# Mutating a minibinder against the F-box protein CPR1-like

The target was the F-box protein CPR1-like from *Euphorbia lathyris*.

Target sequence: MAQLPQELIIEILLWLPVESLLRFRCLSKFLRGVIDSPDFINSHLSKSSQNFNLRKLIFQHPYREKFHVRDMILDPEEEILLLRKPVSSLWKEVSWKEVYGYCKGLLLLYGSASYFGLARWNPSTRQHRDLPDCPFKLPSNVEYYRIIGSGLGYDDSTDDYRAFFIVQVQLEFHVWIYGLKSNSWRRAQNFPYVGYKFDTDPGIAGLGFFTTDGSIHWLCSLDSDPWQSEIVTFDMRKETFSIVSQPVCRVEGFLKELHVLEGCLCISYFSGCPFSIPLPLQSDLYIRKKNGDDQFTWTKLFSVTRAEPLFFHISWFQTMNVVGYSKSGDKILLYFGLDYLVSCDLKENFFAKVETYYDSGWKAPIICLESLVPVGGA

Starting binder: MIRYVPVYAAKTIFEFELDKDTKTVKLVKVERNPKLDDDQFEDAKEQALRIAKKIAYWEWKHF

Every structure and binding effect described here was computed, not measured.

## R3Y/L36Q

The starting binder was the first incumbent, the design to beat. Its Arg3, on the first strand, lay against target Phe275 and hydrogen-bonded to that residue's backbone, while its loop residue Leu36 touched target Ser360.

Against the target, R3Y/L36Q was predicted to perform far worse than the incumbent. No reliable pose emerged, so contacts could not explain the drop.

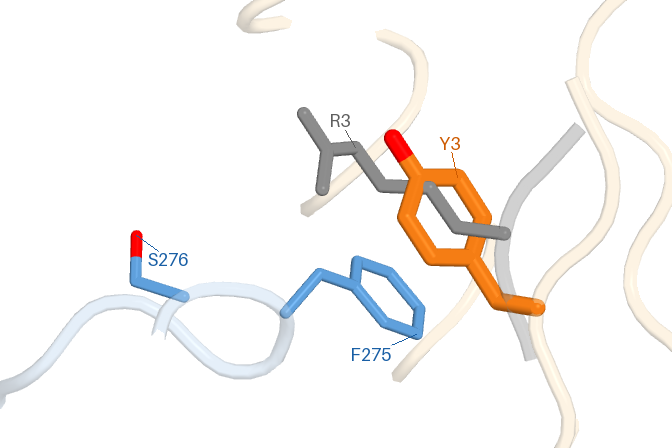
R3Y near target Phe275 and Ser276, with the old side chain gray, the new one orange and target residues blue. Only one of the repeated predictions is pictured each time, with dashes for its possible hydrogen bonds; only those that persist from model to model count as bonds in the text.

## A44V/E59R

On the binder's helix, Ala44 grazed target Leu338 and Glu59 rested against target Phe275.

For this pair, predicted binding worsened sharply. The variant could not be placed with confidence. Valine suits helices less well than alanine, and arginine reversed a charge, so either may have contributed.

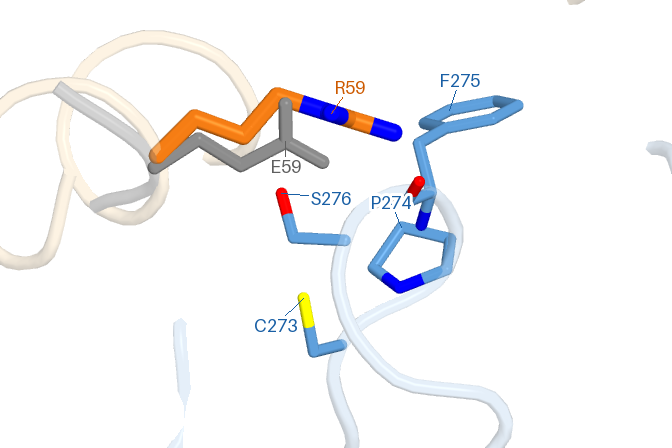
E59R laid onto the incumbent's pose, near target Cys273, Pro274 and Phe275.

## I51A/Y57N

Binder Ile51 met target Gln318 and Thr319. Further along the helix, Tyr57 covered target Asp225, Pro226 and Trp227 and hydrogen-bonded to the Ser224 backbone.

According to the prediction, I51A/Y57N bound far worse than the incumbent. Its placement was uncertain, but shrinking both side chains probably sacrificed buried surface.

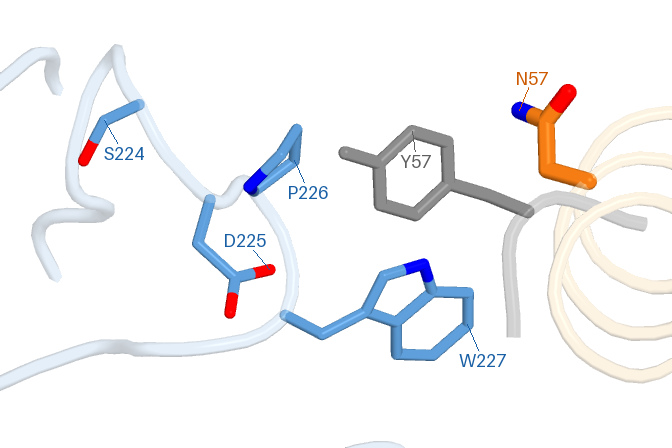
Y57N beside target Ser224, Asp225, Pro226 and Trp227.

## K11Y/E46D

Lys11, in a binder loop, formed a salt bridge with target Asp339 and a hydrogen bond with target Ser360. Binder Glu46 hydrogen-bonded from the helix to target Tyr63.

Bearing K11Y/E46D, the binder was expected to bind much less strongly. No dependable pose was found. Tyrosine lacks lysine's charge and flexibility, and aspartate lacks glutamate's reach, which may have disturbed those polar contacts.

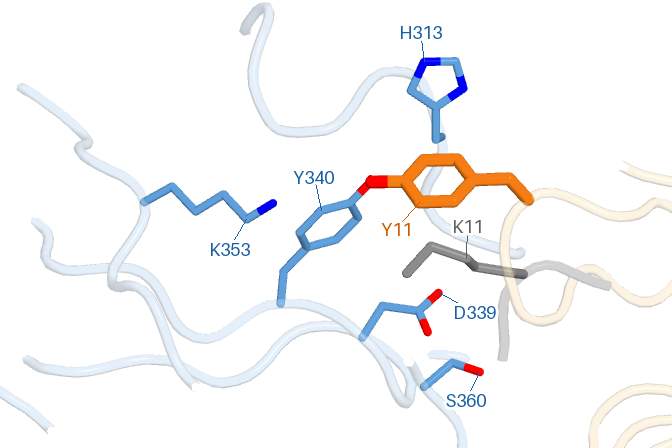
K11Y near target His313, Asp339 and Ser360.

## Y8S/A10Y

Binder Tyr8 paired its strand backbone with target Phe317, touched target Trp316 and Gln318, and hydrogen-bonded to target Asp339. In the following loop, Ala10 made a backbone hydrogen bond with target Gly337 and touched target Ser360.

This variant performed far worse against the target than the incumbent in the prediction, and its pose was unresolved. Serine may have been too short to cover target Trp316, or tyrosine too bulky for the loop.

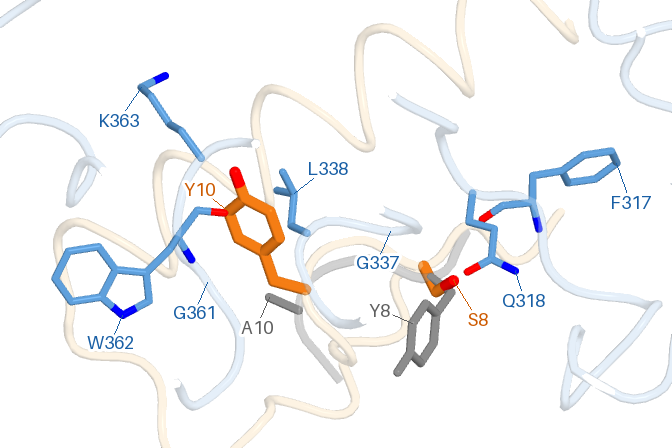
Y8S/A10Y laid onto the incumbent's pose, near target Phe317, Gln318, Gly337 and Leu338.

## K11L/F63N

Binder Lys11, the partner of target Asp339 and Ser360, changed together with the binder's last residue, Phe63, which contacted target Cys273.

The computed consequence was a large loss of binding, with no trustworthy pose. Leucine plausibly suited lysine's polar neighbours poorly, although losing the terminal ring could also have mattered.

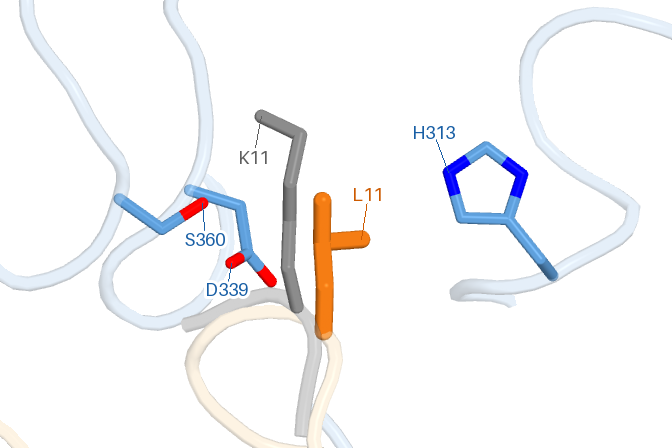
K11L beside target His313, Asp339 and Ser360.

## I55K/H62V

Late in the binder's helix, Ile55 nestled against target Phe254 and Phe317, and His62 leaned on target Trp227.

The prediction had I55K/H62V binding far worse than the incumbent. New contacts could not be assigned, but placing a charge between aromatic rings, away from water, was probably costly.

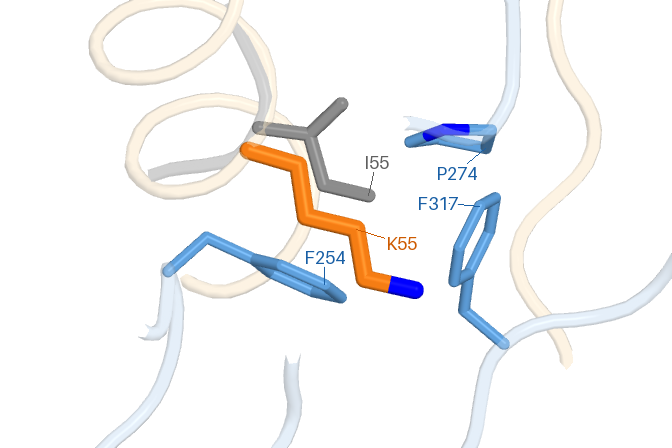
I55K laid onto the incumbent's pose, among target Phe254, Pro274 and Phe317.

## P6Y/R50H

On the binder's first strand, Pro6 sat against target Trp316 and shared a backbone hydrogen bond with target Phe317. On its helix, Arg50 formed a salt bridge with target Glu257.

With these mutations, the binder's modelled binding was much weaker, and its position was unclear. Histidine, shorter and mostly neutral, probably could not keep the salt bridge, and tyrosine may have crowded the strand.

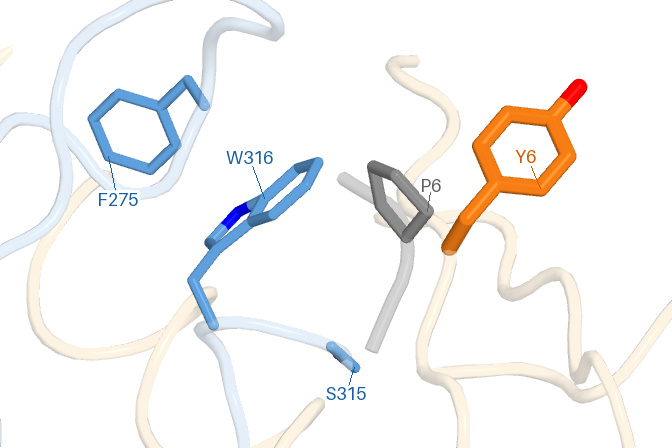
P6Y near target Phe275, Ser315 and Trp316.

## D43Y/K54Q

Both mutations removed charges from the binder's helix. Asp43 had touched target Pro62 and Tyr63 and formed a salt bridge with target Lys363. Binder Lys54 had touched target Leu255 and bridged to target Asp199.

Against the target, D43Y/K54Q was predicted to outperform the incumbent, and it took over that role. Binder Tyr43 contacted target Pro62, Tyr63, Leu338 and Lys363, while binder Gln54 stayed against target Leu255. The ring's broader packing may have outweighed the lost salt bridges, though neither mutation was tested alone.

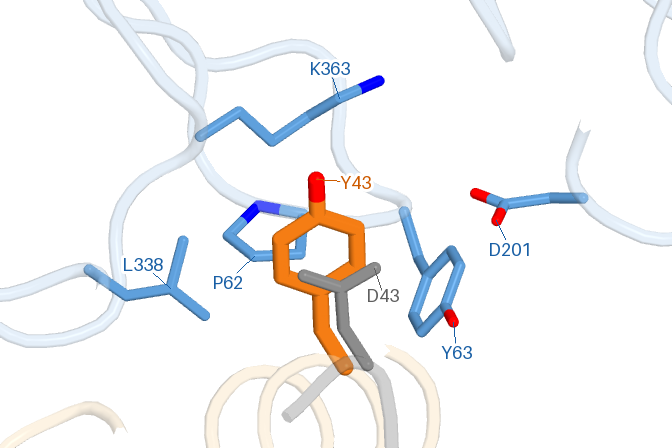
D43Y among target Pro62, Tyr63, Leu338 and Lys363.

## Y8Q/E59F

In the new incumbent, Tyr8 touched target Trp316, Gln318 and Gly337 and hydrogen-bonded to target Asp339. Binder Glu59 lay against target Pro274 and Phe275.

Here predicted binding improved, and both mutations were carried forward. Binder Gln8 kept the contact with target Trp316 and the backbone bond to target Phe317, and hydrogen-bonded to target Gln318. Binder Phe59 met target Phe275, as Ile55 and Trp58 of the binder now did too, suggesting a better hydrophobic cluster. Binder Lys11 lost its salt bridge, so that bond was apparently dispensable.

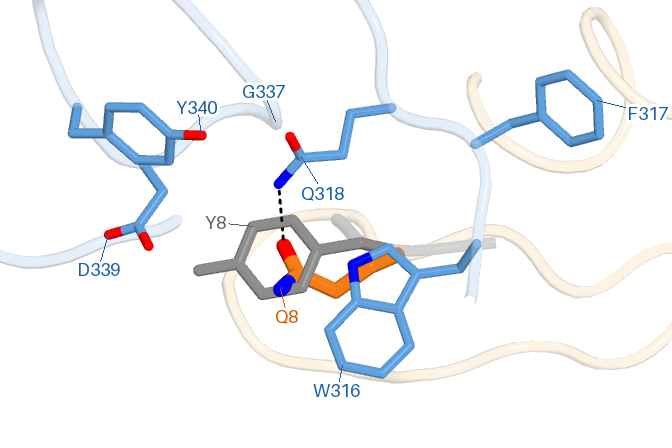
Y8Q beside target Trp316, Phe317, Gln318 and Asp339.

## Y4L/N33T

Tyr4, on the binder's first strand, only brushed target Phe275, and Asn33, in a binder loop, scarcely reached target Ser360.

According to the prediction, Y4L/N33T bound worse than the incumbent. Neither new residue held a steady target contact, and binder Gln8 gained a hydrogen bond to target Trp316. These contacts did not explain the decline.

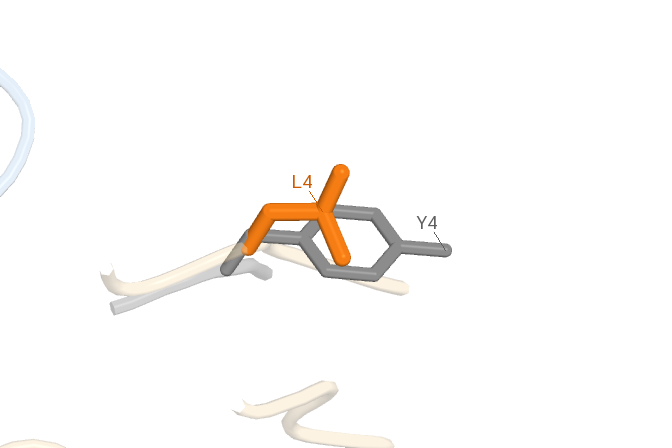
Y4L, with no target residue close enough to be drawn.

## N33D/K61Q

The binder's peripheral Asn33 changed along with its Lys61, near the helix's end, which formed a salt bridge with target Asp225 and touched target Trp227.

Bearing N33D/K61Q, the binder was expected to bind about as strongly, and the incumbent stayed. Binder Asp33 made no lasting contact, while binder Gln61 kept target Trp227 but lost the bridge, which perhaps had contributed little.

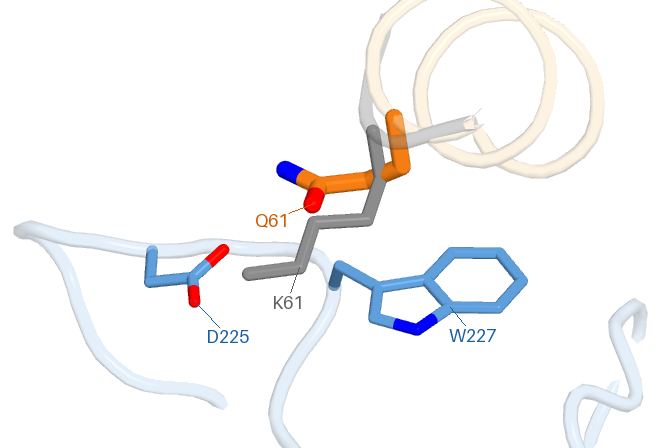
K61Q near target Asp225 and Trp227.

## P6V/A44L

Binder Pro6 still engaged target Trp316 and Phe317, and binder Ala44 just reached target Leu338.

P6V/A44L was computed to perform far worse than the incumbent. Binder Leu44 pressed against target Leu338, and binder Val6 and Tyr4 gained backbone hydrogen bonds to target Ser315. However, binder Val5 and Val7 lost contact with target Phe317. The strand may have shifted, giving up valuable hydrophobic packing.

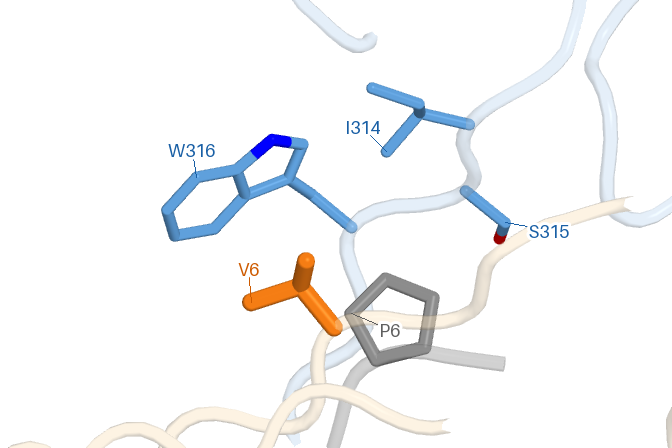
P6V beside target Ile314, Ser315 and Trp316.

## R3W/A10L

Binder Arg3 rested on target Phe275, while binder Ala10 touched target Ser360 and bonded to the backbone of target Gly337.

The predicted effect was a steep fall in binding. Binder Trp3 remained on target Phe275. Binder Leu10 kept its backbone bond but exchanged target Ser360 for Leu338 and Gly361. The contacts gave no clear cause, though both variants that enlarged binder position 10 fared badly, hinting at limited room.

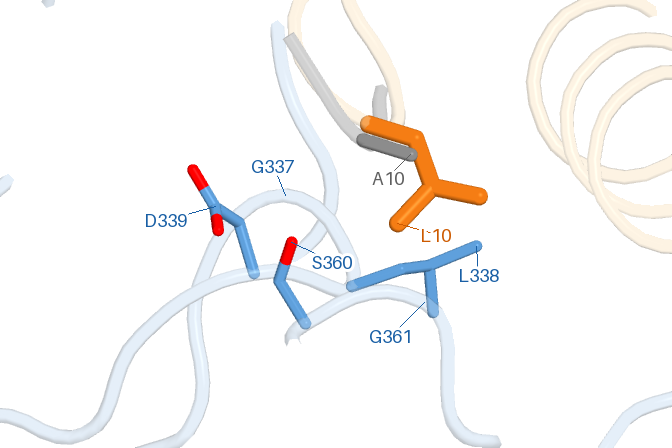
A10L among target Gly337, Leu338, Ser360 and Gly361.

## What the predictions favored

The best design carried Y8Q/D43Y/K54Q/E59F and was predicted to bind far better than the start, with a confidently modelled interface.

Final binder: MIRYVPVQAAKTIFEFELDKDTKTVKLVKVERNPKLDDDQFEYAKEQALRIAKQIAYWFWKHF

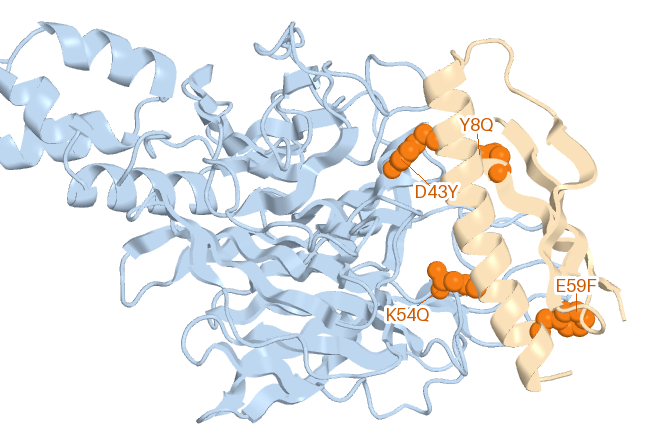
The final complex, with the target pale blue, the binder pale orange and side chains that differ from the start as orange spheres.

The predictions favored a binder strand paired with the target's backbone at Phe317. The binder's compact Val5, Pro6 and Val7 covered target Trp316 and Phe317, and its polar Gln8 reached target Gln318.

Along the binder's helix, they favored an aromatic residue at 43 facing target Pro62, Tyr63 and Leu338, neutral glutamine at 54, and aliphatic side chains at 51 and 55. Rings at 57, 58 and 59 matched the target surface formed by Trp227, Phe254 and Phe275. Charge pairs persisted from binder Asp37 and Asp39 to target Arg64, and from binder Arg50 to target Asp199 and Glu257.

The predictions disfavored binders with larger residues at 10 or 44, aromatics at 3, positive charge at 55 or 59, small residues at 8, 51 or 57, or replacements for Pro6, Lys11 or Arg50. Because all mutations came in pairs, each of these single-position preferences remained an inference.